Designing a nanobody against ribosomal protein bS20

The target is the bacterial small ribosomal subunit protein bS20.

Target sequence: MPNTRQAKKRMRRDAKRRLRNRYHLSRMRTYIKNFRRMIENGEIDKAKEYINEVISVIYHTAAKGVIHKNEAARRASRVYKLLNKALQQQQAQA

Starting nanobody, numbered sequentially along the chain: EVQLVESGGGLVQPGGSLRLSCAASGFTFSLAIMYWVRQAPGKGLEWVSEIDSDGDFIKYADSVEGRFTISRDNAKNTLYLQMNSLRPEDTAVYYCAKFNGKIFPNFLGSLSRGQGTLVTVSS

Modelled complex:
């Protein structure tokens, strides 16, 4: 009978953890989406500063154990590549 | 260059309230995630709270949740911490902070801080 009570407690903890992880993932995805939108809208100077916040959220999400550090590195790399491409296009138009 | 100037600290009795302010300059405040961290005498740095650039994401340390309220005024480049129901264990130097753009193994080490403002909660 103790196992049934412990199993129910574990299920509640796991559900709470899943909700917390989803909250952090949603935040990280919103930051990445906002960054992409800045690039799409030609707000390159704004994006150059905003990338620091995006990297911070990605890093913090990994530090919380919500995503693996390898995933964080991949997402950060993609964000940097997007900015670099936009900067090259900006220079070509000037 | 990034400048963060905390104010509003002081001596207060247990159960009392204080409102901390942080004047920010040298970066686009309205784009930055902002943090409050604190350091009690003889102890390490502790994360207290954070707020996203538009205020949509707010998080507190368990020890202060329900008692402290983080807020920001992007028009005034100012971060706030309303501290209610203060306890002696809240005694610390409180720092306004932002991510410094460099990745360190410890997230708190990745934050730039101001000079801090002392809060003392004592009878």
């Amino acid at each position: 009978m103790p196992n049934t009570r412990q199993a129910k407690k574990r299920m509640r903890r796991d559900a709470k953890r899943r909700l917390r992880n989803r909250y952090h993932l949603s935040r990280m995805r919103t930051y990445i989406k906002n960054f992409r939108r800045m690039i799409e809208n030609g707000e390159i100077d704004k994006a150059k500063e905003y990338i620091n916040e995006v990297i911070s959220v990605i890093y913090h999400t990994a530090a919380k154990g919500v995503i693996h550090k390898n995933e964080a590195a991949r997402r950060a790399s993609r964000v940097y590549k997007l900015l670099n491409k936009a900067l090259q296009q900006q220079q070509a138009q000037a | 260059e990034v400048q963060l100037v905390e104010s509003g600290g002081g001596l207060v009795q247990p159960g009392g309230s204080l409102r901390l302010s942080c004047a920010a300059s040298g970066f686009t405040f309205s784009l930055a995630i902002m943090y409050w961290v604190r350091q009690a005498p003889g102890k390490g740095l502790e994360w207290v709270s954070e707020i996203d650039s538009d205020g949509d994401f707010i998080k507190y340390a368990d020890s202060v949740e329900g008692r402290f309220t983080i807020s920001r005024d992007n028009a005034k480049n100012t971060l706030y911490l309303q501290m209610n129901s203060l306890r002696p264990e809240d005694t610390a130097v409180y720092y306004c902070a932002k991510f410094n753009g460099k990745i360190f193994p410890n997230f708190l080490g990745s934050l730039s801080r101001g000079q801090g403002t002392l809060v003392t909660v004592s009878s």

All structures and binding effects described here are computed predictions, and none has been measured.

1. Problem: The binder's Ala32 grazes target Glu53, and its Glu50 forms a salt bridge with target Arg27. What do Ala32Glu and Glu50Asp do together? Solution: The pair is predicted to be harmful, and no reliable binding pose emerges. Glu32 may repel the target's glutamate, or the shorter Asp50 may reach the arginine poorly. The starting design remains the current lead.

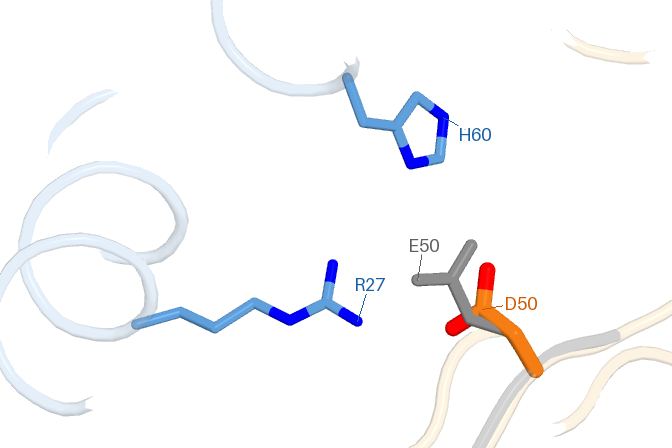
Glu50Asp is overlaid on the earlier pose, with the old side chain gray, the new one orange, and target Arg27 and His60 blue. Only one of the repeated predictions is pictured each time, with dashes for its possible hydrogen bonds; the text follows the consensus of the predictions, so the two can differ.

2. Problem: Ile103, in the binder's CDR3 loop, rests against target Ile55 and Tyr59. How does Ile103Phe fare? Solution: It gives a predicted loss, and the mutant cannot be placed with confidence. Both side chains are hydrophobic, so the difference may lie in shape, with a branched chain fitting better than a flat ring.

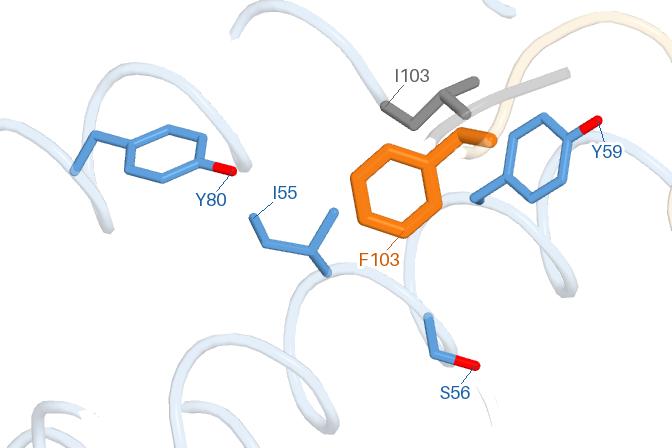
Ile103Phe is overlaid on the earlier pose beside target Ile55, Ser56, Tyr59 and Tyr80.

3. Problem: Ser53, in the binder's CDR2, makes only light contact with target Tyr31. What follows from Ser53Thr? Solution: The mutation is predicted to be harmful and leaves the pose uncertain. Threonine keeps the hydroxyl but adds a methyl group close to the backbone, where room may be limited.

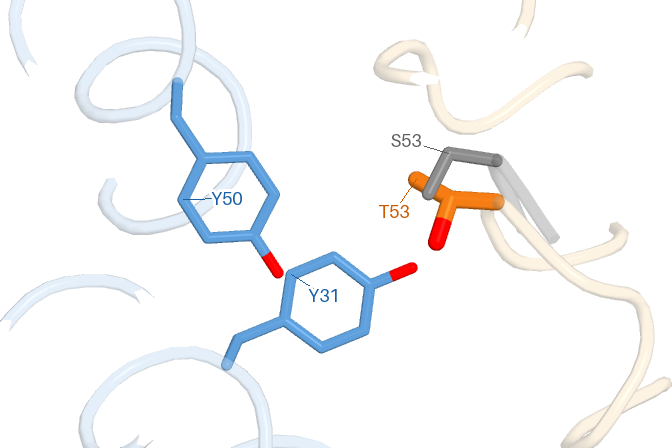
Ser53Thr is shown with target Tyr31 and Tyr50.

4. Problem: Leu31, in the binder's CDR1, lies against target Lys46. What is the effect of Leu31Trp? Solution: A loss is predicted, with no dependable model of the new contacts. Leucine can nestle along the hydrocarbon part of a lysine, whereas tryptophan may be too bulky for this spot.

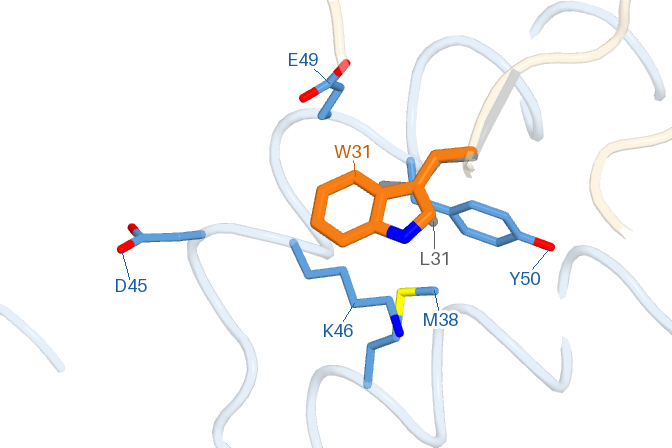
Leu31Trp is superimposed on the earlier pose among target Met38, Asp45, Lys46, Glu49 and Tyr50.

5. Problem: In CDR3, Asn106 brushes target Tyr59, while Phe107 sits against target Tyr59 and His60. What happens with Asn106Val and Phe107His? Solution: Together they bring a predicted loss and an unresolved pose. The smaller, more polar histidine could weaken the packing between rings, but its effect cannot be separated from that of the valine.

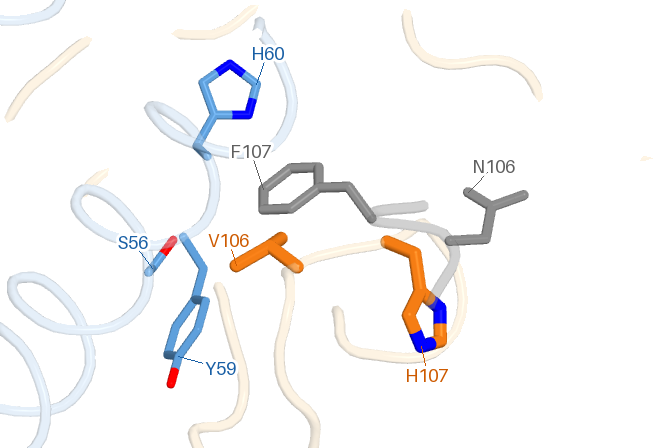
Phe107His and Asn106Val appear with target Ser56, Tyr59 and His60.

6. Problem: Asp52 in CDR2 forms a salt bridge with target Arg27, and it both touches and hydrogen-bonds to target Tyr31. How does Asp52Asn compare? Solution: It is predicted to be harmful, and no convincing complex results. Asparagine is similar in size but neutral, which suggests that the carboxylate is useful in the current lead.

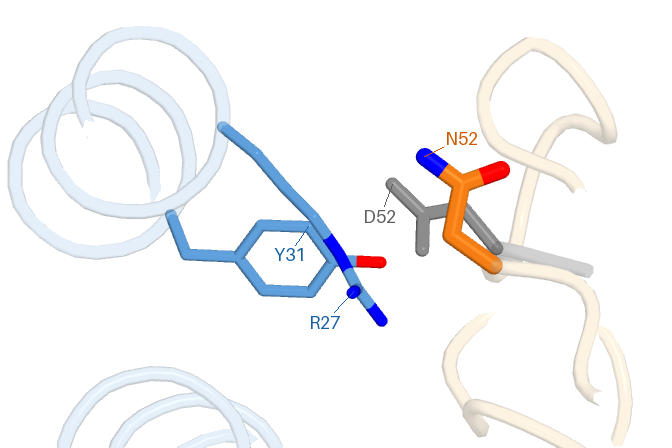
Asp52Asn is drawn beside target Arg27 and Tyr31.

7. Problem: The binder's Leu31 contacts the positively charged target Lys46. What does Leu31Asp do? Solution: The result is a predicted loss, without a trustworthy pose. A nearby lysine does not guarantee a useful salt bridge. Taken with the tryptophan mutant, this suggests a preference for a medium-sized hydrophobic side chain.

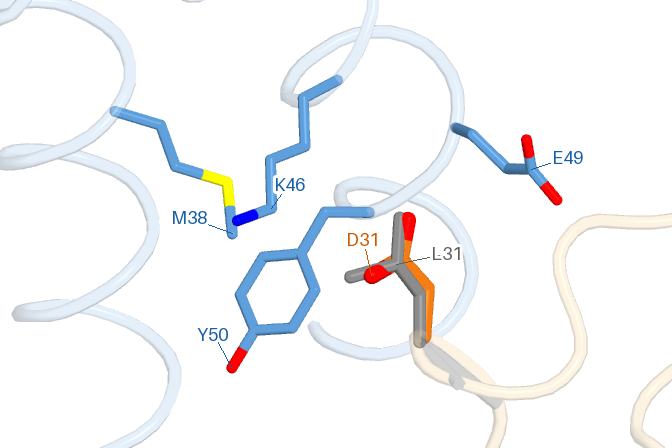
Leu31Asp is overlaid on the earlier pose near target Met38, Lys46, Glu49 and Tyr50.

8. Problem: Asp56 in CDR2 has no lasting contact with the target. What comes of Asp56Asn? Solution: It is predicted to be helpful, and this mutant becomes the current lead. Asn56 makes no stable contact either, but other binder residues change theirs. Glu50 gains a hydrogen bond to target Tyr23, Ser53 gains a backbone hydrogen bond to target Tyr31, and Phe57 reaches target Ser26. Meanwhile, Asp52 loses its salt bridge to target Arg27 and its hydrogen bond to target Tyr31. Removing one charge from this acidic loop may let it settle differently.

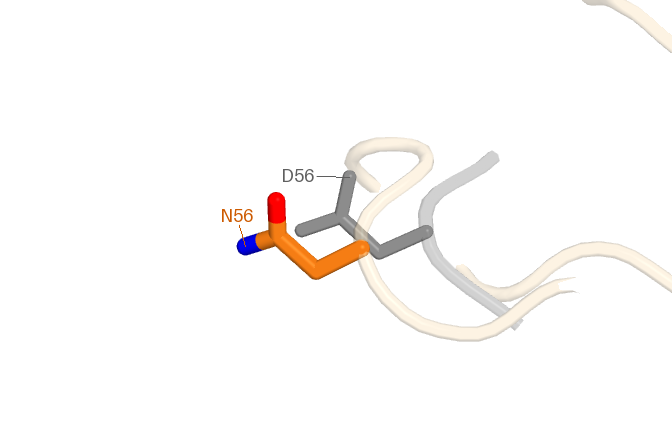
Asp56Asn is shown with no target residue close enough to draw.

9. Problem: In the current lead, which now carries Asn56, Ile103 leans on target Tyr59. How does Ile103Phe fare in this setting? Solution: Once again it is predicted to be harmful. The ring touches both Ile55 and Tyr59 of the target, so the contacts alone do not explain the loss. Reaching an additional residue need not mean a better fit.

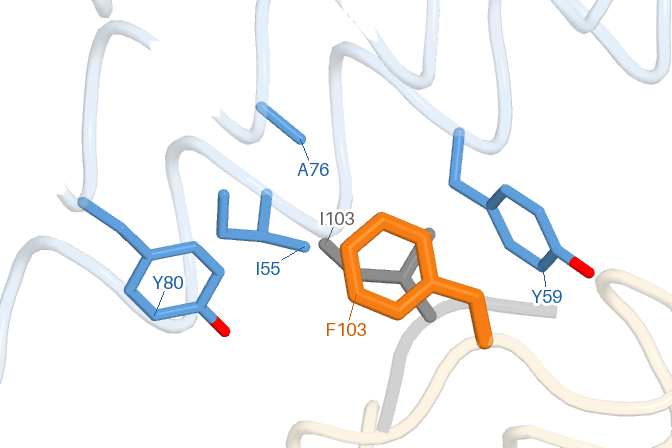
Ile103Phe appears with target Ile55, Tyr59, Ala76 and Tyr80, with the old binder overlaid on the new pose.

10. Problem: Phe99 in CDR3 presses against target Ser56. What is the effect of Phe99Ser? Solution: A large loss is predicted, and the binder's placement becomes uncertain. Replacing a broad ring with a small polar group probably removes surface that covers the target helix.

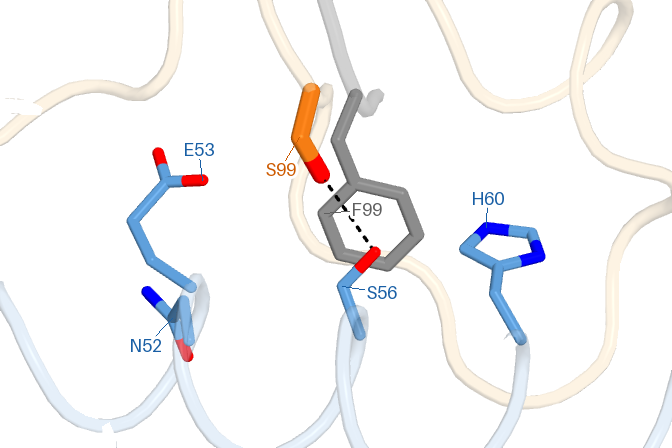
Phe99Ser is shown with target Asn52, Glu53, Ser56 and His60.

11. Problem: The binder's Phe99 and Ile103 contact target Ser56 and Tyr59, respectively. What do Phe99Trp and Ile103Phe do together? Solution: This mutant is predicted to be very harmful to binding and has no reliable pose. Ile103Phe alone costs less in the same lead, so tryptophan probably adds to the damage, perhaps by crowding the site.

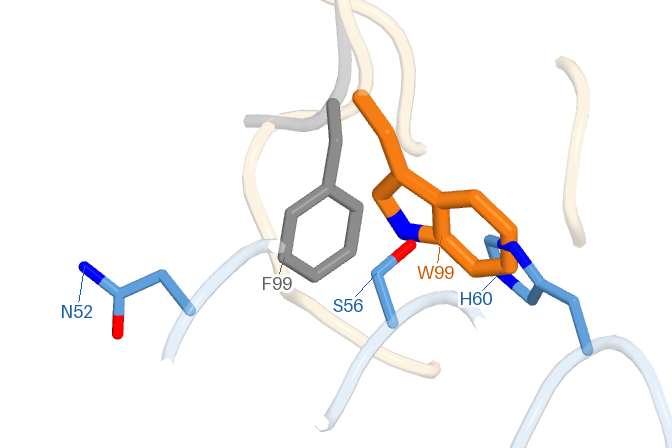
Phe99Trp is superimposed on the earlier pose beside target Asn52, Ser56 and His60.

12. Problem: Neither Asp54 in CDR2 nor Gly109 in CDR3 touches the target consistently. What happens with Asp54Glu and Gly109Glu? Solution: The pair gives a large predicted gain, and both mutations join the current lead. Neither glutamate forms a stable contact, so the contacts offer no explanation. The added negative charge might attract this basic target from a distance, or the loops might change shape, but neither mutation can be credited alone.

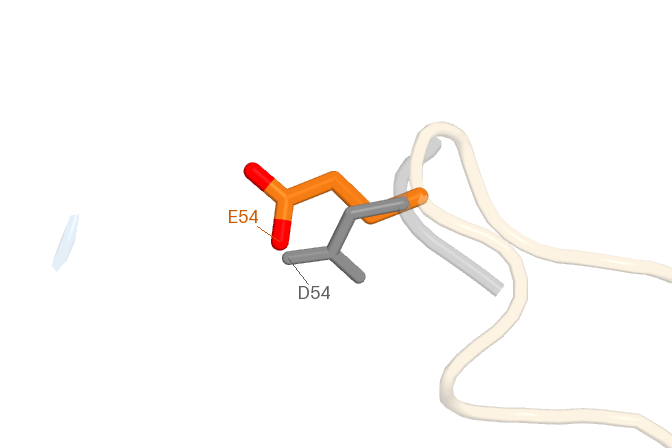
Asp54Glu is shown with no target residue within drawing range.

13. Problem: In the current lead, Phe107 rests on target His60. What follows from Phe107Asn? Solution: The predicted loss is large. Asn107 keeps no regular contact with the target, and the binder's Phe99 also loses its contact with target Asn52. The phenyl ring may both cover the histidine and brace CDR3, an idea consistent with the earlier mutant containing Phe107His.

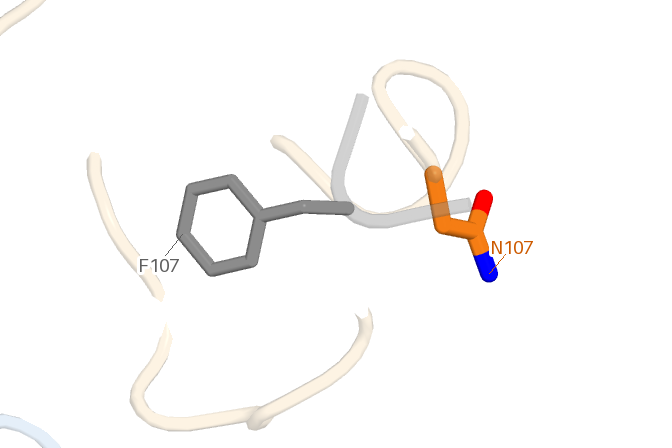
Phe107Asn is shown with the old binder overlaid on the new pose and no target residue near enough to draw.

14. Problem: The binder's Phe99 now spans target Asn52 and Ser56. How does Phe99Thr compare? Solution: It is predicted to be very harmful. Threonine still touches target Ser56 but no longer reaches Asn52. Alongside the serine and tryptophan mutants, this suggests that phenylalanine has a size and shape well matched to this stretch of helix.

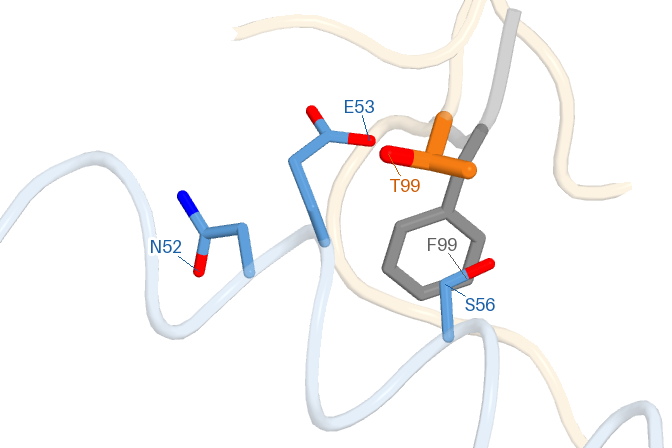
Phe99Thr is drawn with target Asn52, Glu53 and Ser56.

15. Problem: Thr28 in CDR1 makes backbone and side-chain hydrogen bonds with target Glu49. What does Thr28Tyr do? Solution: It brings a large predicted loss. Tyrosine keeps the backbone bond and lies against target Lys46 and Glu49, but the side-chain bond disappears. The binder's Leu31 also trades contact with target Glu49 for Met38. Threonine's short reach probably positions its hydroxyl for the glutamate in a way that tyrosine cannot match.

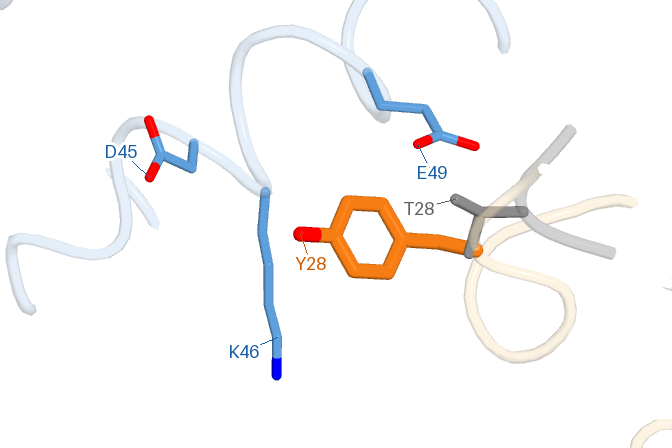
Thr28Tyr appears beside target Asp45, Lys46 and Glu49.

16. Problem: In the current lead, Asp52 simply sits against target Tyr31. What is the effect of Asp52Tyr? Solution: The mutation is predicted to be very harmful, leaving no well-defined pose. Although two tyrosines can stack, there may be too little space here for another ring.

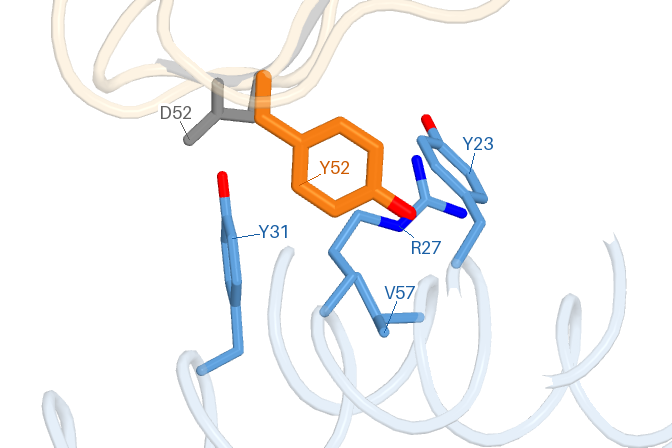
Asp52Tyr is overlaid on the earlier pose among target Tyr23, Arg27, Tyr31 and Val57.

17. Problem: Asn100 in CDR3 makes no persistent contact with the target. What comes of Asn100Ser? Solution: A gain is predicted, and the mutation is carried into the current lead. Ser100 also lacks a stable target contact, so the cause is unclear. A smaller side chain might help the loop present the neighboring Phe99.

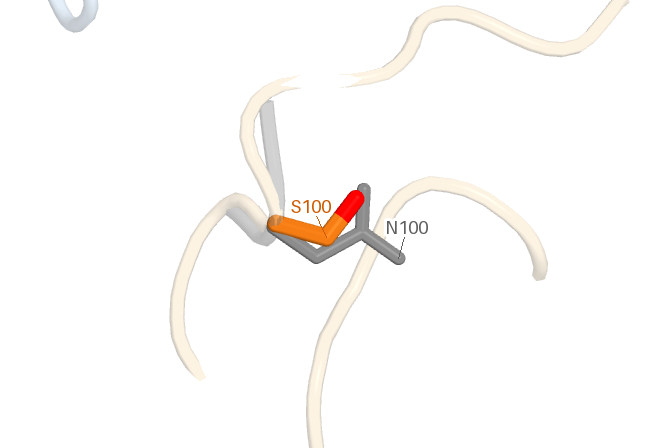
Asn100Ser is shown with no target residue close enough to include.

18. Problem: The binder's Ile33 and Asp52 both lie against target Tyr31, and Ile33 also makes a backbone hydrogen bond with target Glu53. What happens with Ile33Thr and Asp52Thr? Solution: Together they give a large predicted loss. Thr33 keeps the backbone bond but replaces packing with a hydrogen bond to target Tyr31. Thr52 touches target Arg27 and Tyr31, while the binder's Ser53 loses a hydrogen bond to that tyrosine. Reduced hydrophobic cover or the missing charge could be responsible, and this mutant does not distinguish them.

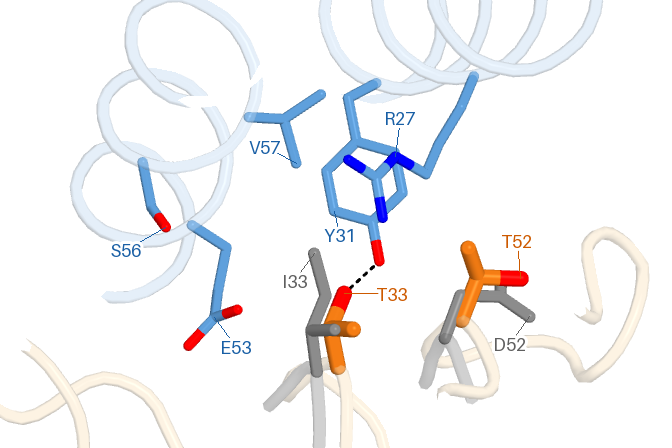
Ile33Thr and Asp52Thr appear with target Arg27, Tyr31, Glu53, Ser56 and Val57.

19. Problem: The binder's Ser53 now makes backbone and side-chain hydrogen bonds with target Tyr31. How does Ser53Gly fare? Solution: It is predicted to be harmless, with about the same result as the current lead, which is retained. Glycine only skims the tyrosine, so those bonds appear dispensable or their loss is offset. Given the loss with threonine, small size may matter more here than the hydroxyl.

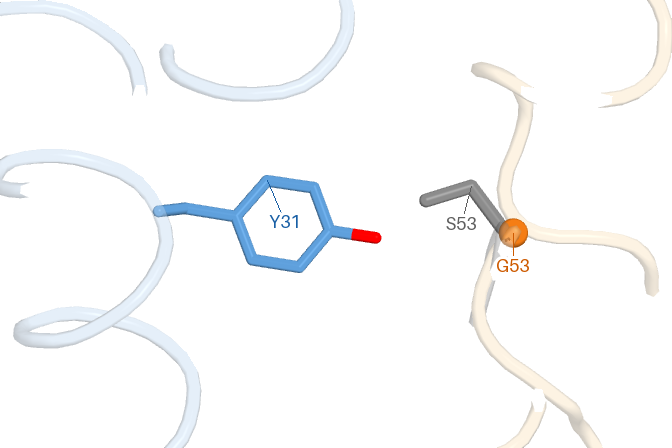
Ser53Gly is drawn beside target Tyr31.

The best design overall is mutant 17, which carries Asp54Glu, Asp56Asn, Asn100Ser and Gly109Glu. It shows a large predicted gain over the start, and its interface is modelled with confidence.

Final sequence: EVQLVESGGGLVQPGGSLRLSCAASGFTFSLAIMYWVRQAPGKGLEWVSEIDSEGNFIKYADSVEGRFTISRDNAKNTLYLQMNSLRPEDTAVYYCAKFSGKIFPNFLESLSRGQGTLVTVSS

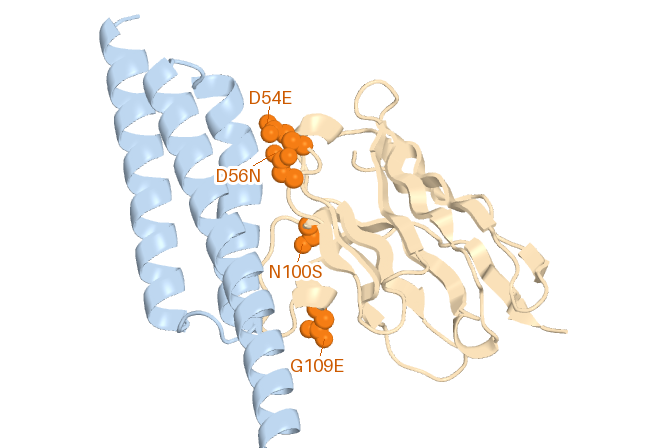
The whole final complex shows the target in pale blue and the binder in pale orange, with side chains that differ from the start as orange spheres.

Against the helices of bS20, the predictions favor a binder with closely fitted hydrophobic side chains. In CDR3, these are Phe99 on target Asn52 and Ser56, the branched Ile103 on target Tyr59, and Phe107 on target His60. In CDR1, they favor a medium-sized Leu31 against target Lys46 and Glu49, together with the short hydroxyl side chain of Thr28 bonding to that glutamate.

Around target Tyr31, the favored arrangement has a hydrophobic Ile33, a compact Asp52 and a small residue at binder position 53. The binder's Glu50 pairs with target Arg27 and bonds to Tyr23, though it is never mutated alone. Its Phe57 covers target Tyr23, Ser26, Arg27 and Thr30, and its Lys59 touches target Tyr23, but neither is tested.

The predictions argue against larger rings at binder positions 28, 31, 52 and 103, small polar replacements for Phe99 or Phe107, aspartate at 31, asparagine at 52 and threonine at 53. They favor keeping the contact residues and varying the loop positions around them, since every predicted gain comes from positions with no steady hold on the target.